Mutations in a minibinder designed against CheW

The target is the purine-binding chemotaxis protein CheW from Gammaproteobacteria.

Target sequence: MSEETKTKMKLLKFSLAGDYYLLAIDVISEILRYQPVTKVPTIPEVVHGVLNLRGKYIPVIDLAKRLVIDKDIEITEKTCIVVTECHSEDDNVTVGLIIDEVSDFLEIEHESVAPPPKFGHSIAAELIEGMTRIDGDDYLILNVDKLLDLQQLIELLESLKDDEEAQASA

Starting binder sequence: QKRRVRIRLFPLTGKDGEPKFFLMLEFEDEDGSYVTVRVFRAKFEVINEEFLEALRDMDEEQAEEFLEKLAEKYEENQ

Backbone model:
Amino acid sequence: MSEETKTKMKLLKFSLAGDYYLLAIDVISEILRYQPVTKVPTIPEVVHGVLNLRGKYIPVIDLAKRLVIDKDIEITEKTCIVVTECHSEDDNVTVGLIIDEVSDFLEIEHESVAPPPKFGHSIAAELIEGMTRIDGDDYLILNVDKLLDLQQLIELLESLKDDEEAQASA
Amino acid sequence: QKRRVRIRLFPLTGKDGEPKFFLMLEFEDEDGSYVTVRVFRAKFEVINEEFLEALRDMDEEQAEEFLEKLAEKYEENQ
Repeated sequence: MSEETKTKMKLLKFSLAGDYYLLAIDVISEILRYQPVTKVPTIPEVVHGVLNLRGKYIPVIDLAKRLVIDKDIEITEKTCIVVTECHSEDDNVTVGLIIDEVSDFLEIEHESVAPPPKFGHSIAAELIEGMTRIDGDDYLILNVDKLLDLQQLIELLESLKDDEEAQASA
Repeated sequence: QKRRVRIRLFPLTGKDGEPKFFLMLEFEDEDGSYVTVRVFRAKFEVINEEFLEALRDMDEEQAEEFLEKLAEKYEENQ
């Protein structure tokens, strides 16, 4: 049975830097209201900071910066952090993605998903899982597994655990 | 400053026969639209009459605290 036997696909629609994007819900564990993050020296420039969520450190990503959108983040009352699971062959890490606003959750026919267009957007093709048309407008579906260098994030998280353990043993 | 609270449910895809939902906590903005401030995974048994009655009387701060505790319990029972 192929993975394409399902007829429906469920997505989060959200706004970011004046445009709308889509993300598959199966990678989303929760969404939080924006909370101030801890800035950490020597982290990747797309990492906005680190959040302690129920005892776990989660890197929080400036998603607009990662997508090379020429706009600084603006934190408002509507700003959220989408907590997602990023996977690679060897690793799995939880990250937070800063978005401007949750628009809605929606469902589409899987067959309506097309390959990313060659023109009409500036976002690198490897970051796009596909495209779909909803009510006459085209939207990009982001590939969360390609957004980040997971090894760098894992090393960051391990260093934070080591520091915490060293303080507790004193 | 209390704002009206709304809960929406979005069903999740599952194969194991156990119904799951995104539970969406929303607060009413000044223009009558709603702002989503929290979304978390919940199972069917979390959503019952006691849960709904508790939310009716909560303000924004109480609702956020209540749902954070539920998220902690969901994580512990994984």

All structures and outcomes described here are computed, and none comes from a binding measurement.

The first mutant changes the binder's R to K at position 8 and E to Q at position 64, and is predicted to bind more weakly than the starting design, which remains the baseline. Originally, R8 on strand 1 forms a salt bridge with target D104, and E64 on helix 2 forms one with target R33. Lysine keeps the charge with less reach, while glutamine removes it. The mutant has no reliable pose, so neither effect can be traced.

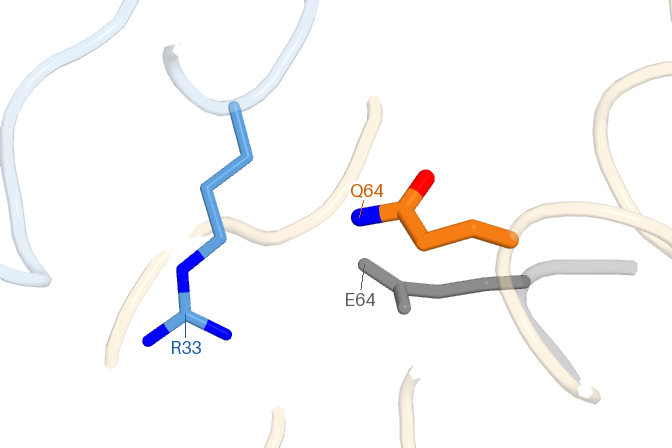
E to Q at position 64 near target R33, with the old side chain in gray, the new one in orange and target residues in blue. The close-ups each come from a single predicted structure, whose polar contacts are dashed; the description keeps to bonds found in a majority of the models.

Changing V to A at position 37 and V to W at position 39 is predicted to weaken binding greatly. Both valines lie on strand 3, with backbone hydrogen bonds to target R33 and I31, respectively. V37 also packs against target R33, and V39 against target I31 and F105. No dependable complex emerges, perhaps because alanine leaves a gap or tryptophan crowds the paired strands.

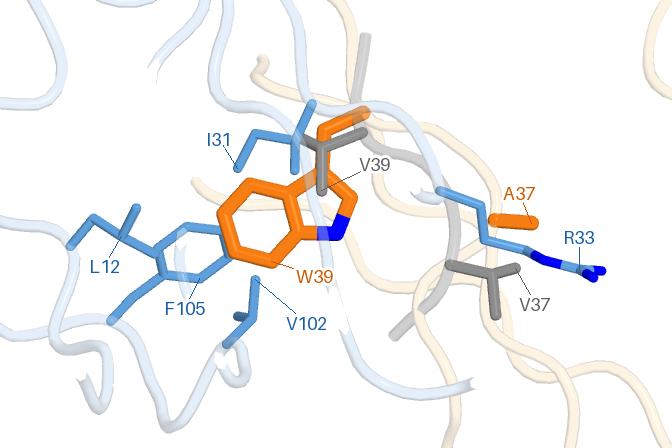
V to A at position 37 and V to W at position 39, with target L12, I31, R33, V102 and F105.

With R to Q at position 3 and E to A at position 72, the design is expected to be a weaker binder. In the baseline, loop residue R3 pairs with target E77 while lying near the like-charged target R33, and E72 on helix 2 rests against target R54. Glutamine gives up attraction and repulsion together, and alanine offers less surface, but the new contacts are uncertain.

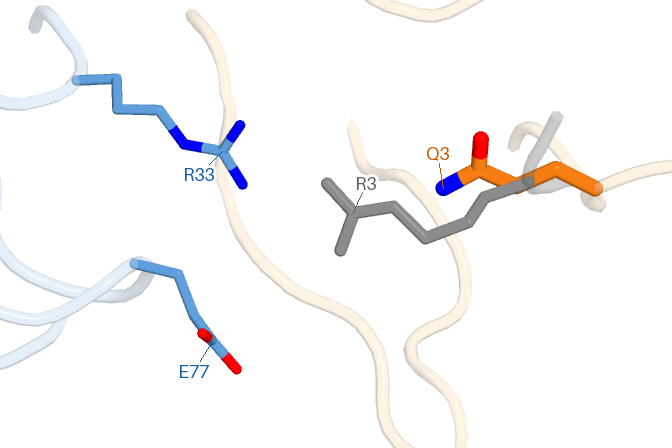
R to Q at position 3, with target R33 and E77.

The modelled interface deteriorates with R to K at position 3 and E to Q at position 75. Lysine could in principle still pair with target E77, whereas glutamine cannot keep the salt bridge from helix 2 to target R54. Without a trustworthy pose, either mutation may be responsible.

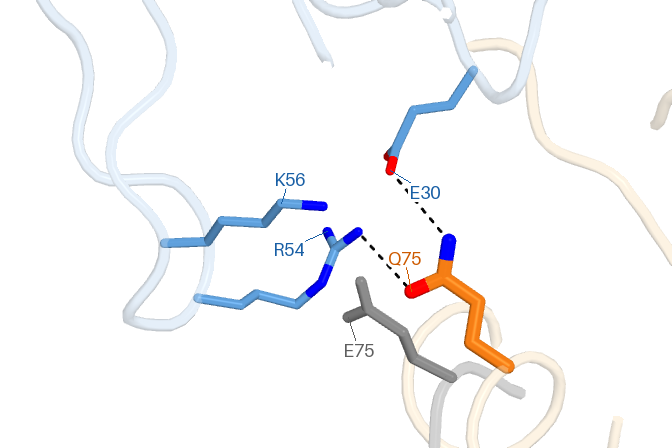
E to Q at position 75, with target E30, R54 and K56.

A mutant carrying P to F at position 11 and R to Y at position 41 is predicted to bind far more weakly. The backbone of P11, on strand 1, hydrogen-bonds to target K10, and R41 on strand 3 bonds to the backbone of target I28. The mutant cannot be placed with confidence. Losing proline's rigidity or arginine's long, flexible hydrogen-bond donor could each explain this.

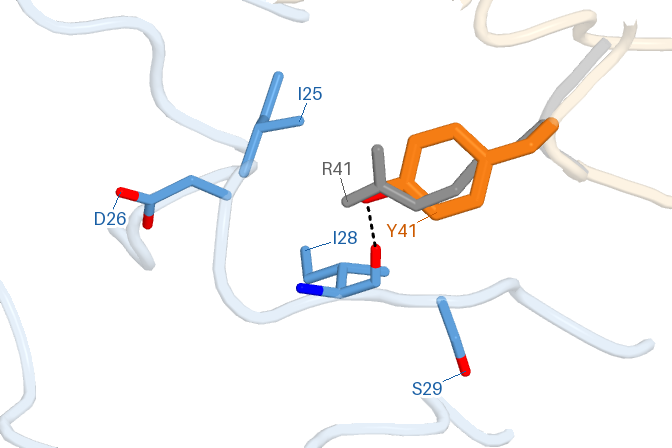
R to Y at position 41, with target I25, D26, I28 and S29.

Replacing P with M at position 11 and D with N at position 29 yields what is expected to be a much weaker binder, again with an unresolved pose. D29 on strand 2 forms a salt bridge with target K78, close to the like-charged target E77, and asparagine removes that charge. The two poor results without proline suggest that it shapes the backbone near target K10, although neither isolates it.

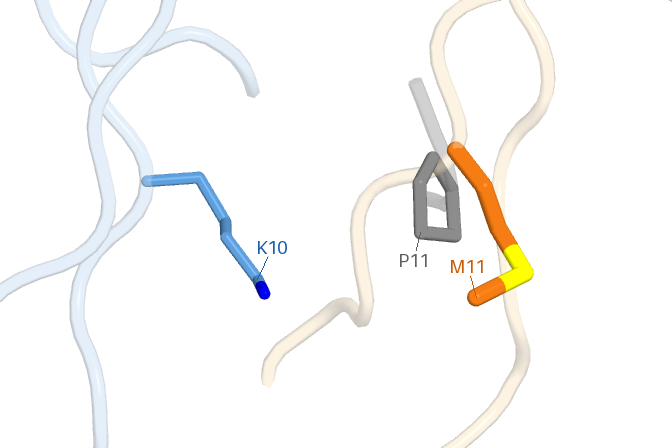
P to M at position 11, with target K10.

The combination of K to R at position 15 and F to L at position 40 is predicted to strengthen binding, and becomes the baseline. Loop position 15 has no persistent target contact before or after. On strand 3, L40 only grazes target E30, where F40 made no lasting contact. Elsewhere, binder L12 now packs against target I25. A small adjustment of the binder may be involved, but the mutated residues' own contacts do not explain the gain.

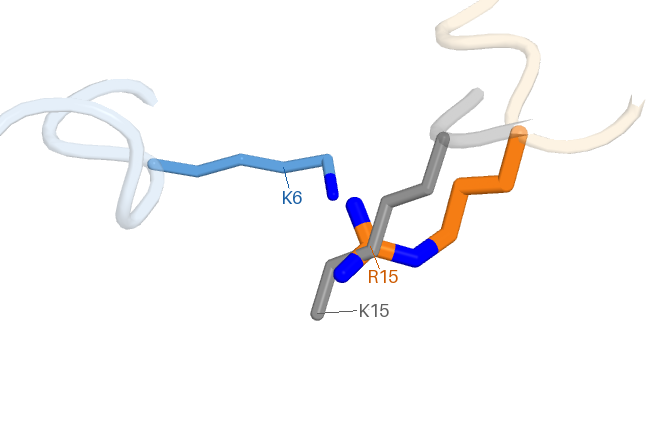
K to R at position 15, with target K6.

Mutating M to Q at position 24 and R to N at position 41 makes the modelled interface deteriorate sharply. Q24 on strand 2 still lies against target F105, but offers it a polar amide in place of a hydrophobic side chain. Baseline R41 hydrogen-bonds to the backbone of target I25 and I28, whereas the shorter N41 merely brushes target S29. Binder F10 also loses target L106, and binder R38 loses its bond to the backbone of target I31, suggesting a wider loosening.

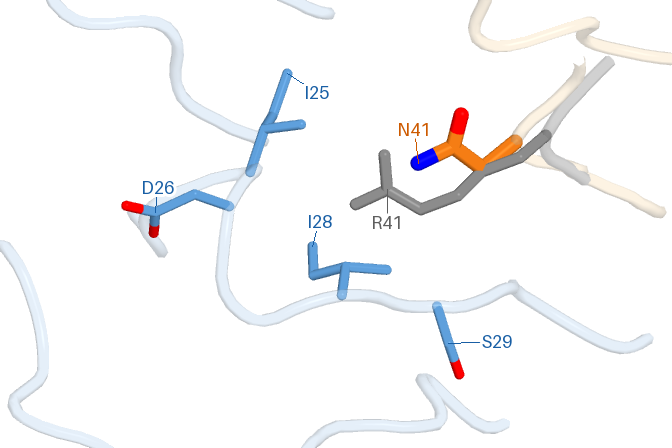
R to N at position 41, with target I25, D26, I28 and S29.

With F to R at position 10 and E to R at position 72, the binder is predicted to bind much more weakly. F10 on strand 1 packs against target K10, F105 and L106, and R10 retains only F105. R72 still touches target R54, now with a like charge. Binder R8 loses its salt bridge with target D104, and binder R38 its bond to target I31. Positive charge plausibly suits neither mutated site.

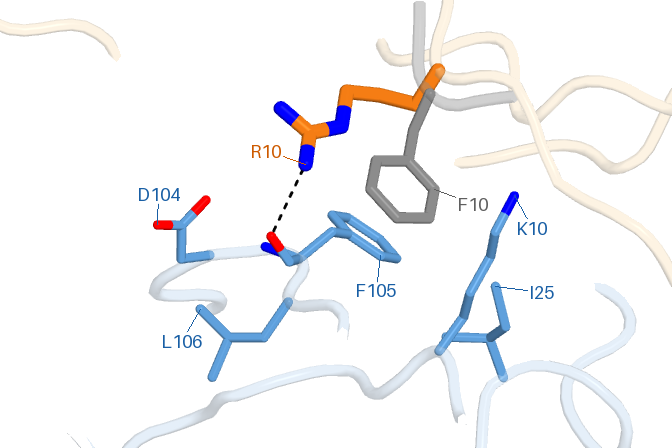
F to R at position 10, with target K10, I25, D104, F105 and L106.

The mutant with R to S at position 38 and E to D at position 64 is expected to be a far weaker binder. R38 on strand 3 forms a salt bridge with target E30, bonds to the backbone of target I31 and packs on target L32, despite the nearby positive target R54. Serine is too short to do all this, and aspartate has less reach toward target R33. These explanations are tentative because no convincing pose is found.

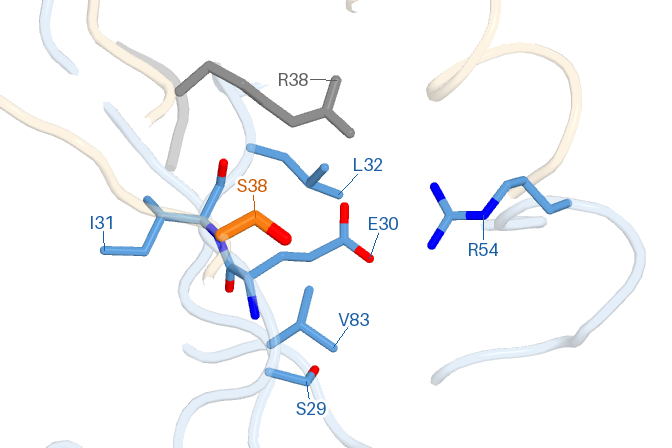
R to S at position 38, laid onto the earlier design's pose, with target S29, E30, I31, L32, R54 and V83.

Introducing T to W at position 36 and E to S at position 60 is predicted to weaken binding severely. T36 on strand 3 sits against target V102, where tryptophan may not fit. Serine removes the salt bridge between E60 on helix 2 and target R33. The binding arrangement becomes uncertain, and the two effects cannot be separated.

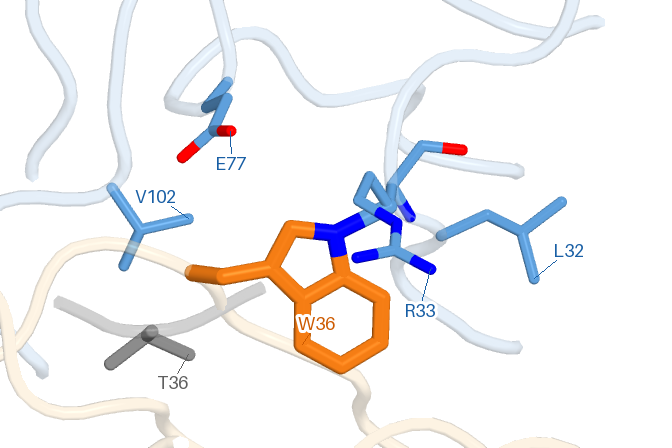
T to W at position 36, with target L32, R33, E77 and V102.

The modelled interface improves with V to I at position 37 and E to D at position 68, and both mutations join the baseline. I37 keeps the backbone hydrogen bond and packing with target R33, and its extra carbon may fill the space better while preserving the branched shape that favors strands. On helix 2, D68 gives up the packing and salt bridge of E68 with target R54, and binder R38 loses its bond to target I31. Those contacts appear dispensable here, although the source of the gain remains unclear.

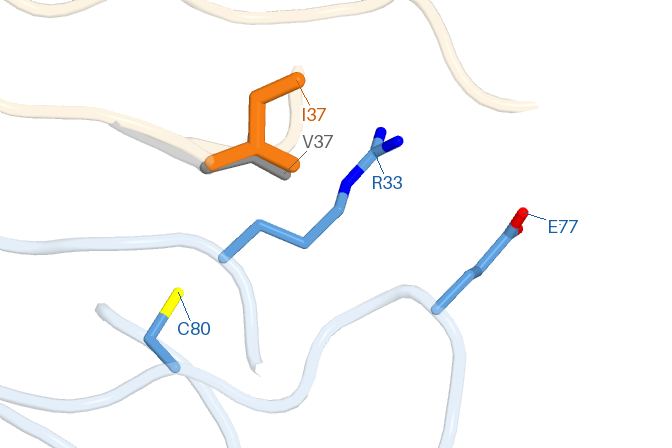
V to I at position 37, with target R33, E77 and C80.

Substituting F to K at position 27 and V to K at position 39 gives a design predicted to bind far more weakly, with no credible pose. F27 on strand 2 packs against target E77 in the current baseline. Lysine might complement that acid, but at position 39 it would bring a charge against the hydrophobic target I31 and F105, which is probably costly.

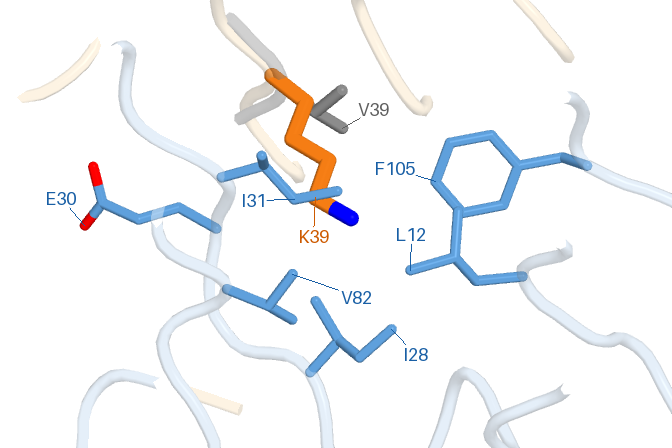
V to K at position 39, laid onto the earlier design's pose, with target L12, I28, E30, I31, V82 and F105.

A much weaker binder is expected from V to L at position 39 and E to V at position 72. L39 preserves valine's contacts with target I31 and F105, V72 still touches target R54, and binder A71 now does too. However, binder R8 loses target D104, binder F10 loses target L106 and binder F22 loses target F105. The larger leucine may push the neighboring strands away, though a contribution from V72 cannot be excluded.

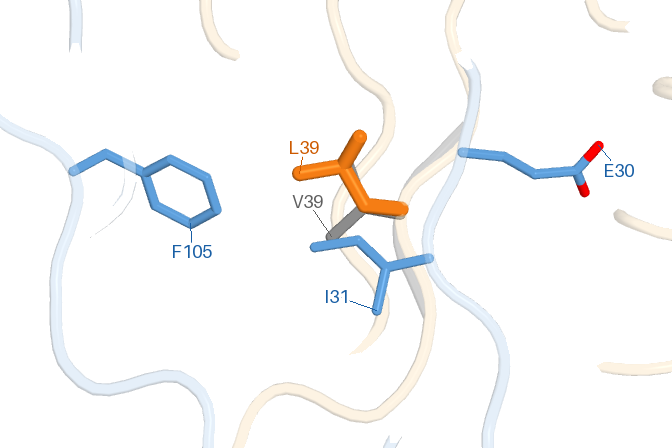
V to L at position 39, with target E30, I31 and F105.

Changing L to F at position 12 and M to S at position 24 is predicted to weaken binding. In its loop, F12 keeps contact with target I25 and adds target D26, with which binder R15 now forms a salt bridge. The small S24 scarcely reaches target F105, however, and binder F22 loses that residue too. The added loop contacts apparently do not make up for poorer coverage of this aromatic ring.

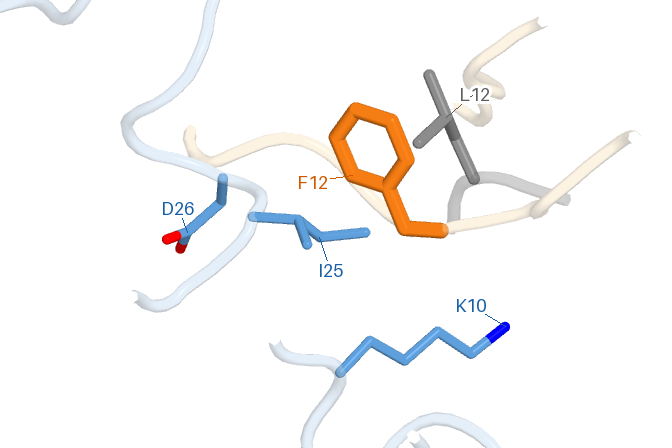
L to F at position 12, with target K10, I25 and D26.

With T to N at position 13 and E to L at position 64, the mutant is predicted to bind more tightly and becomes the baseline. Loop residue N13 hydrogen-bonds to target K10, which threonine only skimmed. L64 trades the salt bridge with target R33 for packing against it, and binder R38 regains its bond to target I31. Unlike the glutamine and aspartate tried earlier, leucine offers a hydrophobic surface that may suit arginine's long side chain, but N13 could equally account for the gain.

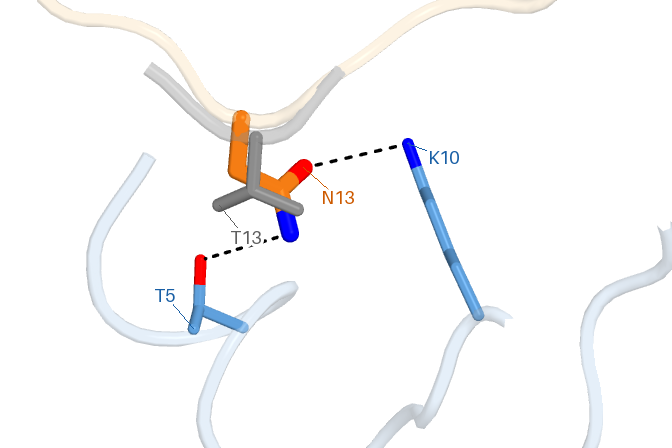
T to N at position 13, with target T5 and K10.

The modelled interface deteriorates greatly with F to H at position 10 and V to E at position 35, leaving no reliable pose. Histidine is smaller and more polar than the phenylalanine that covers target K10, F105 and L106. V35 on strand 3 packs against target K78, and although glutamate could attract that lysine, it is less suited to a strand and lies near the acidic target E77.

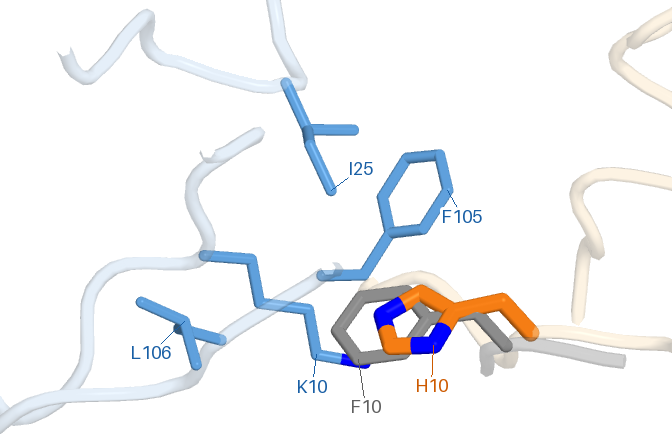
F to H at position 10, with target K10, I25, F105 and L106.

Combining V to E at position 35 with V to I at position 39 is predicted to weaken binding greatly. Isoleucine adds only one carbon against target I31 and F105, yet the pose is again uncertain. Because glutamate at position 35 also appears in the preceding mutant, it may explain both results, so this one says little about isoleucine alone.

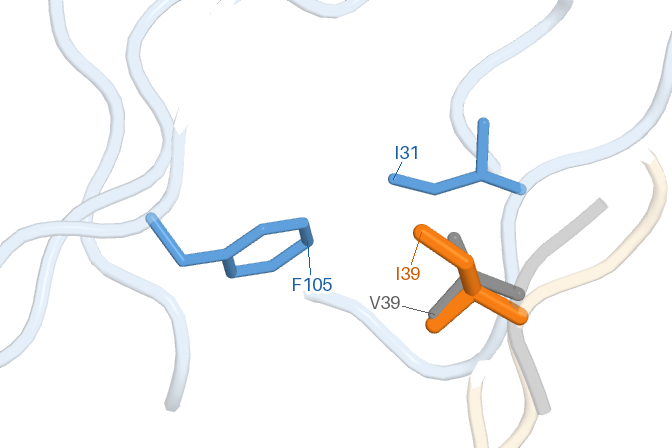
V to I at position 39, with target I31 and F105.

The best design overall carries K to R at position 15, F to L at position 40, V to I at position 37, E to D at position 68, T to N at position 13 and E to L at position 64. It is expected to be a much stronger binder than the starting design, and its interface is modelled with confidence.

Final binder sequence: QKRRVRIRLFPLNGRDGEPKFFLMLEFEDEDGSYVTIRVLRAKFEVINEEFLEALRDMDEEQALEFLDKLAEKYEENQ

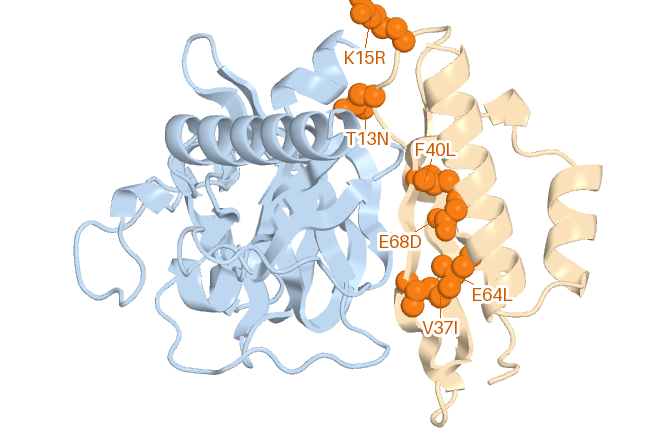
The final complex, with the target in pale blue, the binder in pale orange and side chains that differ from the start as orange spheres.

The predictions favor a binder whose strand 3 pairs with target I31 and R33, with isoleucine at position 37, valine at 39 and compact, branched residues at 35 and 36. Binder F10, F22 and M24 give hydrophobic cover to target F105, and P11 and N13 hydrogen-bond to target K10. Long arginines at 38 and 41 reach target E30 and the nearby backbone. Around this core, the favored design keeps salt bridges from binder R3, R8, D29, E60 and E75 to target E77, D104, K78, R33 and R54, respectively, while positions 64 and 68 can do without theirs. The predictions disfavor polar or charged residues facing target F105, extra bulk at 36 or 39, glutamate at 35, shorter residues at 38 or 41 and loss of proline at 11. Since every mutant carries two mutations, each preference for a single position remains an inference.